# A nanobody against an Entotheonella acetyltransferase

The target is an acetyltransferase from Entotheonella, or possibly one domain of it: MGEGVWIRKHAIIGTNVAIGHYTHIGKKAEIGDTVADLYGVSIGDWSSIGKHTTIGFNVLVGHYTTVRKKVRIGNLVTIGDYVYIGKKAEICDGTVIPDYSVIPPNTKVGCP

The starting nanobody, numbered sequentially along its chain: EVQLVESGGGLVQAGGSLRLSCVASGIIIKDNEVAWYRQPPGNERDWVATIVGEYTYYADSVKGRFTVSRDNAKNTLYLQMNSLEPEDTATYYCWDRQKRIWGQGTLVTVSS

Here is the predicted structure of the unmutated complex.
């Protein structure tokens, strides 16, 4: 758990979740899984996870990355540095989002 | 130099089998999250299968047909593909998440 981390009310943080310095977790976000988390979630420094956003297991979120509200991030996802993910986007299992990507609101990425 | 080199692709009839190999050099993959992705012609790169530790994970479209495995002594990742369908036609890539590196790809063509 990094320095200056801010976790808002009613957020649910699973096991094996590492959160970088000065990173913010929004209200009622759900990060990781309490059941199947051999490898957890890593969220970089200076990043933010919006309210009501869900993140599955074995997910990497980079530094300086903004995930807006109500985003659904699946399992085994890799999100790079300096990424912006708009509200209500869906990032499906196994997706790799490169550094500096901008995902518009309501967009589905890596979904069947 | 760090690289992943895929091999084993080729032309195969529907219902057939192939085994793909990904040989790593310059890195040791036994403790890493390593995965197979595929890029069908004219489409985005899709997640196929992941091995991390003792656990394997599969995209729904390949469950029961494909098996990912690793030979640590040979520093090699495998994908056994059975019951191949024309929709499996793609360039198959190896991915190491810790190093964020891709292989060069191996083409699999499944004919009717």

All structures and binding effects here come from prediction, not from laboratory experiments.

## CDR1 and CDR2 around the target's N58

With E33Y/V52L, does the binder become less sticky toward the target?

Result: No, it is predicted to become much stickier. In CDR1, E33 hydrogen-bonds to the target's N58, whereas Y33 rests against the target's L76. In CDR2, the longer L52 reaches the target's N58, where V52 met Y39. Replacing a charge with nonpolar contact may suit this patch, though neither mutation can be credited alone. Both enter the baseline, the best design so far.

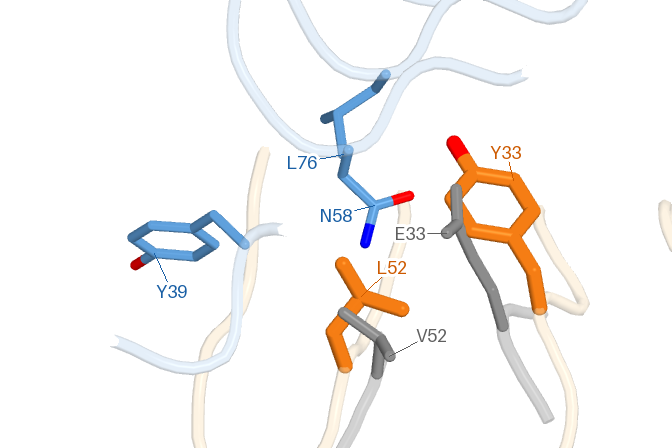
E33Y/V52L near the target's Y39, N58 and L76, with old side chains gray, new ones orange and target residues blue. In every panel, a dashed line is a polar contact in that particular model; the text follows the consensus of the predictions, so the two can differ.

## CDR3 and its neighbouring loops

Does L52V/R97Q give better affinity than the baseline?

Result: No, predicted affinity is far poorer. The baseline's R97, in CDR3, hydrogen-bonds to the target's N58 and T78 and lies against L60. Shortening both it and L52 may weaken the hold around N58, but no reliable pose emerges to show this.

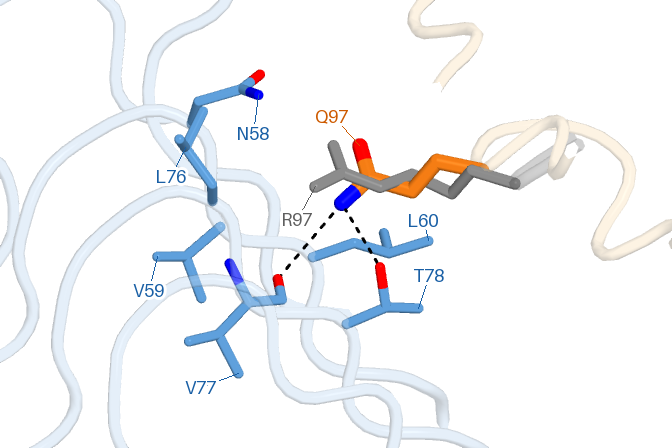
R97Q beside the target's N58, L60 and T78.

Is there any binding benefit from L52Y/R97F/K99E?

Result: None; it is a large predicted liability, with no dependable pose. Phenylalanine cannot make R97's side-chain hydrogen bonds, and tyrosine may crowd L52's space. The binder's K99 has no stable contact to lose.

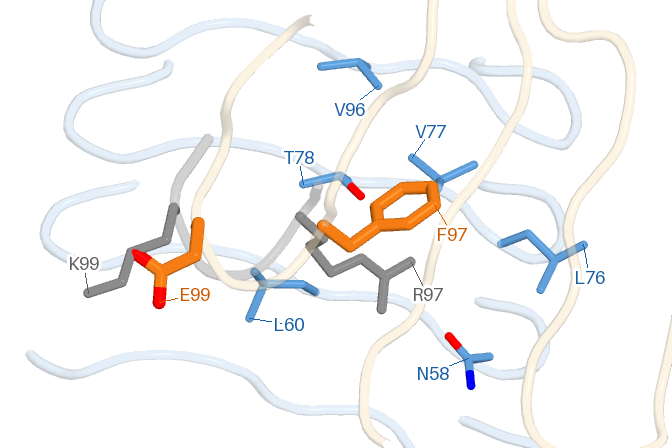
R97F/K99E laid onto the baseline pose, near the target's N58, L60 and T78.

Does L52I/R100M make the binder less sticky?

Result: No, it is modelled as about equally sticky. I52 meets the target's Y39 instead of N58. In CDR3, M100 trades R100's salt bridge with the target's D99 for contact with T78. That bridge seems dispensable here, although the mutations could offset each other. The baseline stays.

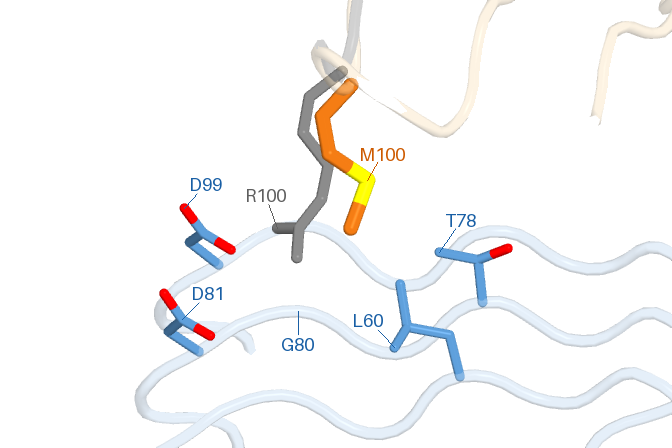
R100M near the target's T78, D81 and D99.

Can Y33E/R97Q improve on the baseline's affinity?

Result: No, computed affinity is much poorer. E33 regains its hydrogen bond to the target's N58 but gives up Y33's contact with L76. Q97 bonds to the target's T78 while losing arginine's hold on N58 and L60. The loss of nonpolar contact may contribute.

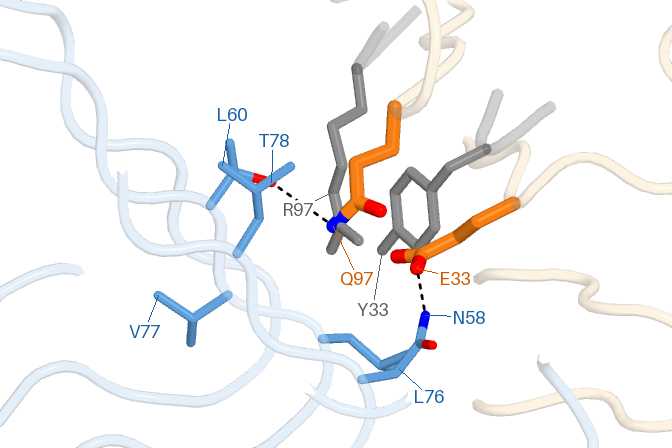
Y33E/R97Q near the target's N58, L60, L76 and T78.

Does binding gain anything from Y33V/Y57F/R97Q?

Result: Yes, there is a predicted benefit. V33 nestles against the target's Y39 and N58 instead of L76. In CDR2, the binder's F57 keeps tyrosine's contacts with the target's F57 and L76, so these need no hydroxyl. Q97 hydrogen-bonds to the target's N58 and T78 and touches L60.

Elsewhere, the backbone of the binder's D31 bonds to the target's Y39, L52 reaches L38, and T50 meets L76. R97Q has now appeared in both losses and a gain, so its value probably depends on its neighbours; compact V33 may let the loops settle closer. This candidate becomes the baseline.

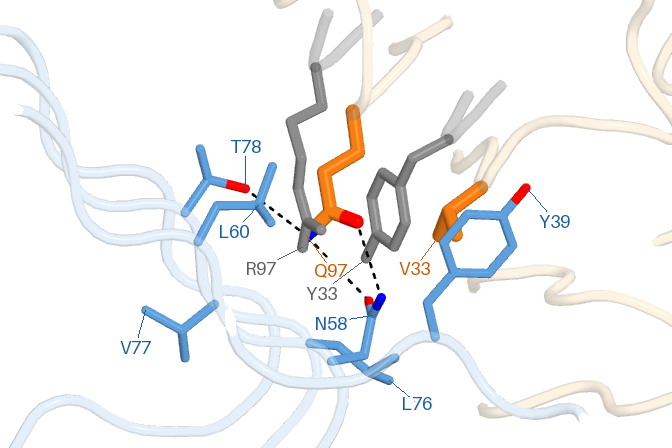
Y33V/R97Q among the target's Y39, N58, L60, L76 and T78.

## The rim at the target's Y39, and binder position 97

With N32I/Q98N, does the binder lose stickiness?

Result: Yes, it is predicted to be less sticky. N32 in CDR1 and Q98 in CDR3 only graze the target's Y39, and neither replacement makes a lasting contact. Such marginal changes do not readily explain the loss.

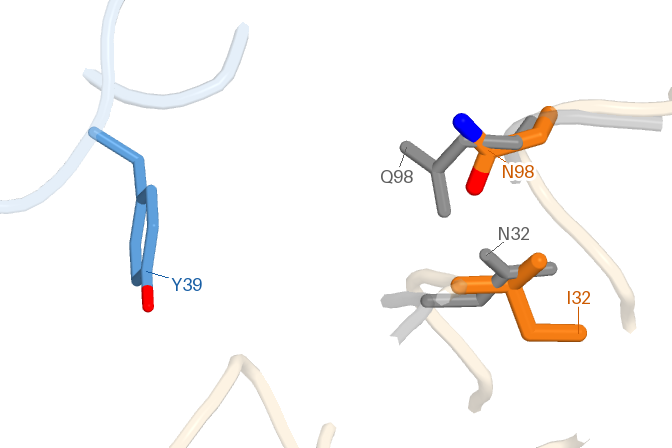
N32I/Q98N beside the target's Y39.

Is affinity higher with N32R/Q97A than with the baseline?

Result: No, it is expected to be far lower, and the placement is uncertain. Alanine cannot form Q97's hydrogen bonds to the target's N58 and T78. Arginine also adds bulk and charge near the target's Y39, so either mutation could be responsible.

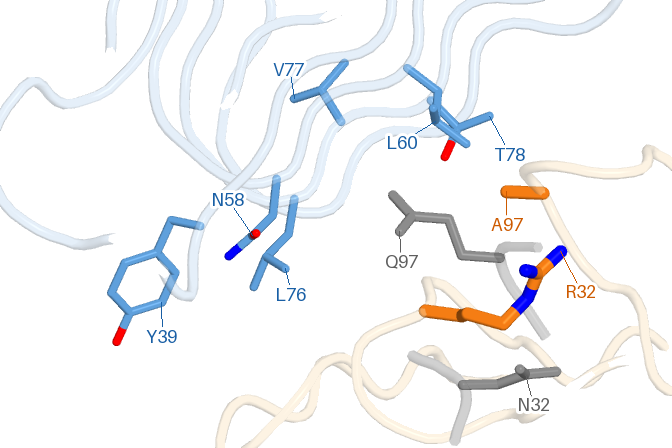
N32R/Q97A near the target's Y39, N58 and T78.

Is there a binding advantage in D31N/V34L/Q97R?

Result: None; the model makes it a major liability. R97 still bonds to the target's N58, but not to T78. N31 lacks D31's backbone bond to the target's Y39, V33 loses Y39 and N58, and L52 loses L38. CDR1 position 34 makes no steady contact with either side chain. Since arginine served in earlier designs, the trouble may lie in a shifted CDR1 or in the combination.

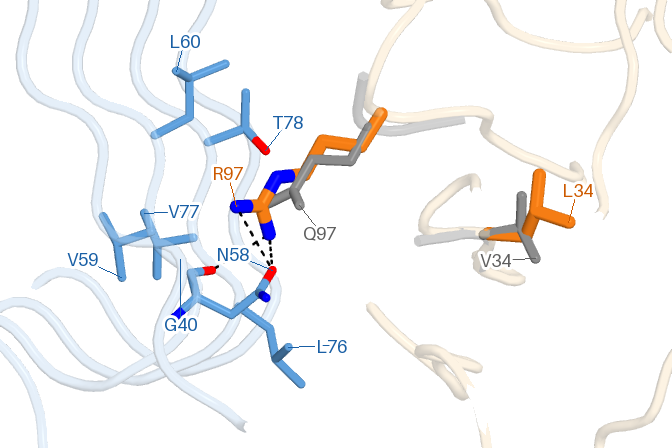
V34L/Q97R near the target's N58, L60 and T78.

## CDR2 and the centre of the interface

Does L52Y/Y55D/F57Y leave the binder less sticky?

Result: Yes, far less sticky in the prediction, with no trustworthy pose. The baseline's L52 fits among the target's L38, Y39 and N58, where a ring may be too large. The binder's Y55 has no regular partner, and tyrosine at 57 was accommodated earlier, making position 52 a plausible but unproven cause.

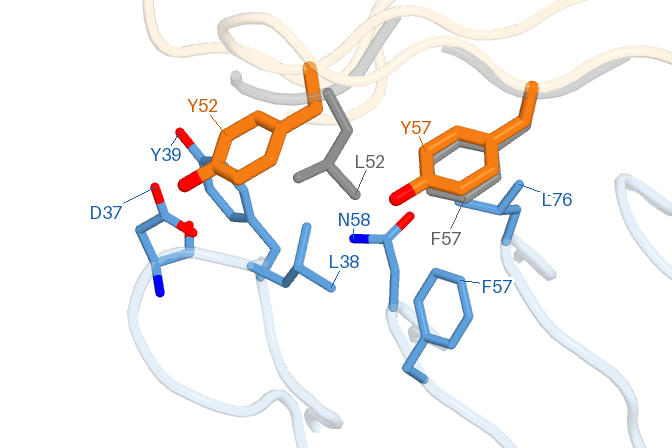
L52Y/F57Y laid onto the baseline pose, near the target's L38, Y39, F57 and L76.

Does V33S/L52R/Q98F surpass the baseline in affinity?

Result: No, modelled affinity is much poorer, and no convincing complex forms. V33 and L52 both cover the target's Y39 and N58; serine and arginine would make that nonpolar cover polar and charged. F98 also enlarges a residue that only brushes the target's Y39.

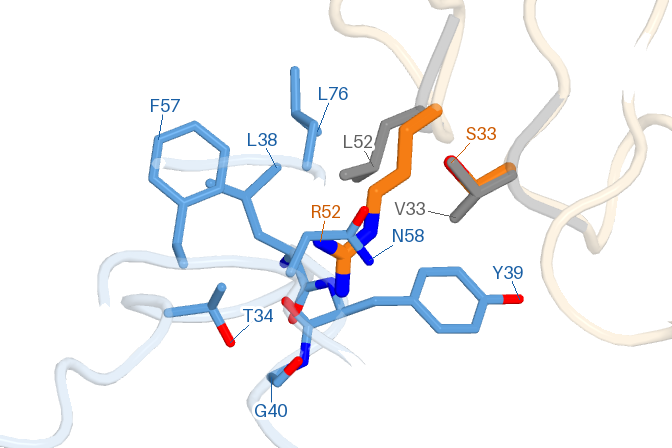
V33S/L52R laid onto the baseline pose, near the target's L38, Y39 and N58.

Is any benefit to be had from N32V/Q97E?

Result: None; a heavy penalty is predicted, without a reliable pose. Glutamate resembles glutamine in shape, but cannot donate side-chain hydrogen bonds and would bring a charge beside the target's L60. V32's share of the loss is unknown.

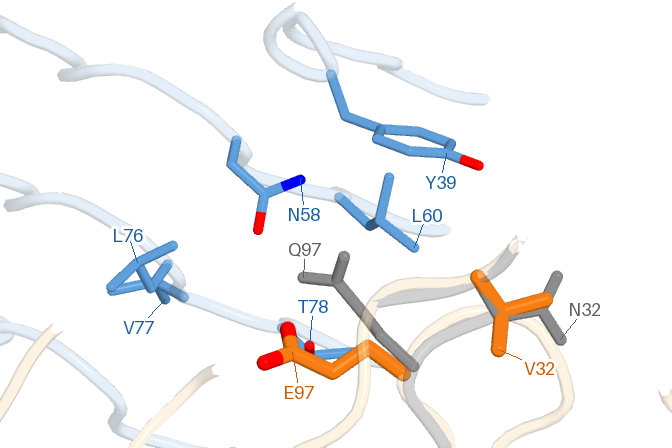
N32V/Q97E laid onto the baseline pose, near the target's Y39, N58, L60 and T78.

Does stickiness fall with Y55H/F57Y/R100N?

Result: Yes, predicted stickiness falls sharply. H55 only skims the target's A36 and D37, while Y57 retains the target's F57 and L76. N100 loses the contact with T78 and the salt bridge, now to the target's D81, that R100 makes in this baseline. The binder's V33 and Q97 also release N58, and L52 releases L38. Unlike methionine earlier, asparagine may be too short at 100, but this is not tested alone.

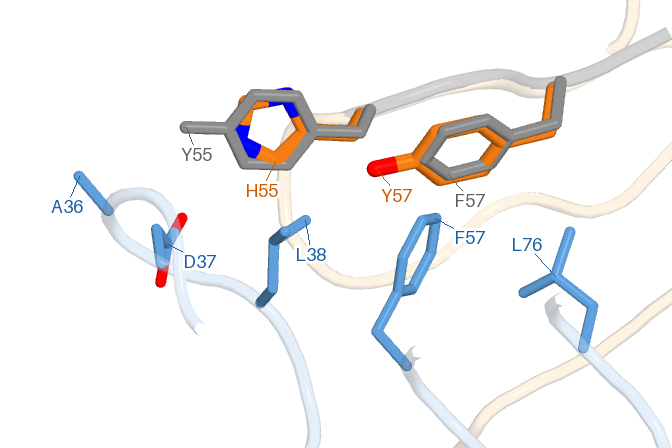
Y55H/F57Y near the target's A36, D37, F57 and L76.

Does D31Q/F57V/Q97L bring better affinity than the baseline has?

Result: No, computed affinity is far poorer, and the pose is unresolved. Leucine cannot replace Q97's hydrogen bonds, and valine offers the target's F57 and L76 less surface than a ring. D31 bonds through its backbone, so glutamine's effect there is harder to judge.

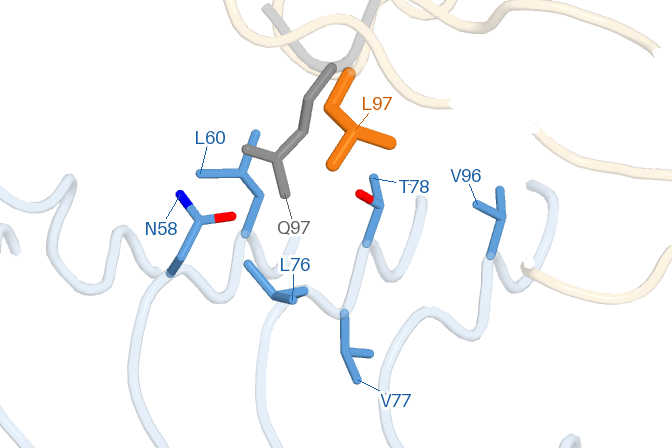
Q97L laid onto the baseline pose, near the target's N58, L60 and T78.

Is T50R/L52F/Y55E any help to binding?

Result: No, it is a serious predicted liability, with no credible placement. In CDR2, small T50 sits against the target's L76, an unlikely home for a long, charged arginine. F52 may add crowding, while E55 replaces a residue with no steady partner.

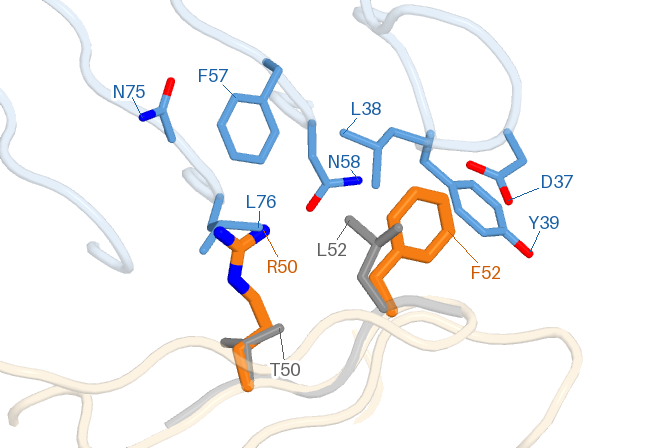
T50R/L52F laid onto the baseline pose, near the target's L38, Y39, N58 and L76.

With L52F/F57L/Q97R, is the binder less sticky?

Result: Yes, it is expected to be much less sticky, again without a dependable pose. The candidate adds a ring at 52, removes the ring facing the target's F57 and L76, and lengthens the residue bonding to N58 and T78. Any of these could upset the fit.

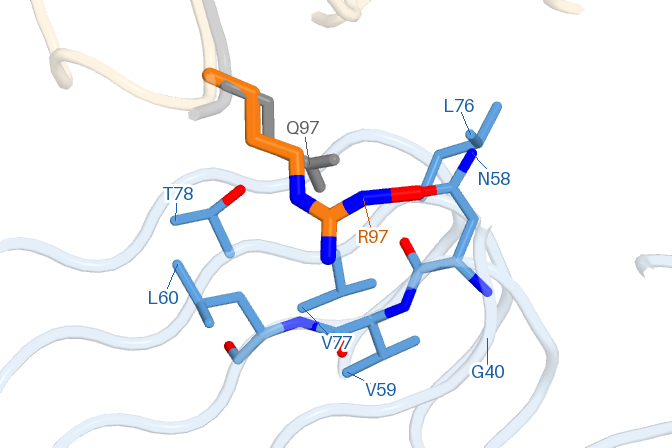
Q97R beside the target's N58, L60 and T78.

## The whole interface

The best design is the Y33V/Y57F/R97Q candidate, which differs from the start by E33V/V52L/Y57F/R97Q. It has a confidently modelled interface and is predicted to bind far better than the starting nanobody.

Its sequence: EVQLVESGGGLVQAGGSLRLSCVASGIIIKDNVVAWYRQPPGNERDWVATILGEYTFYADSVKGRFTVSRDNAKNTLYLQMNSLEPEDTATYYCWDQQKRIWGQGTLVTVSS

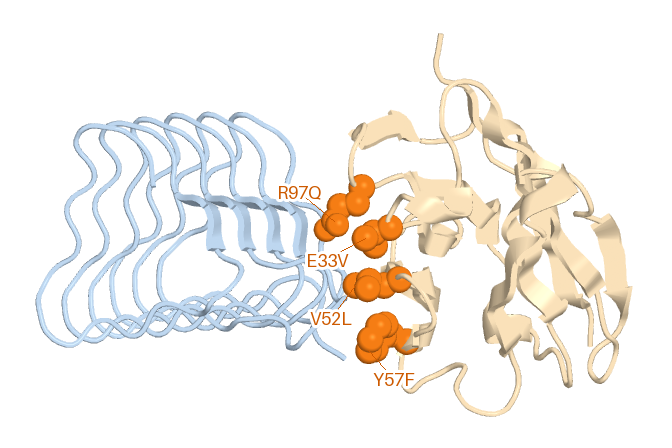
The final complex, with the target pale blue, the binder pale orange and side chains that differ from the start as orange spheres.

What does this target want from a binder? The predictions favor compact, nonpolar side chains over its L38, Y39 and N58: valine at binder position 33 and leucine at 52, with isoleucine tolerated at 52 in an earlier baseline. They favor an aromatic ring at 57 and a small residue at 50, both against the target's L76. Position 97 suits a hydrogen-bond donor reaching the target's N58 and T78, with glutamine in the best combination, and 100 suits a long side chain reaching T78. The binder's Y37, W47, W95 and W102, never mutated, cover the target's L76, T78, D93, G94 and V96.

The predictions argue against rings or charge at 52, arginine at 50, serine at 33, losing the ring at 57, and nonpolar or acidic residues at 97. Because every candidate combines mutations, these preferences remain inferences.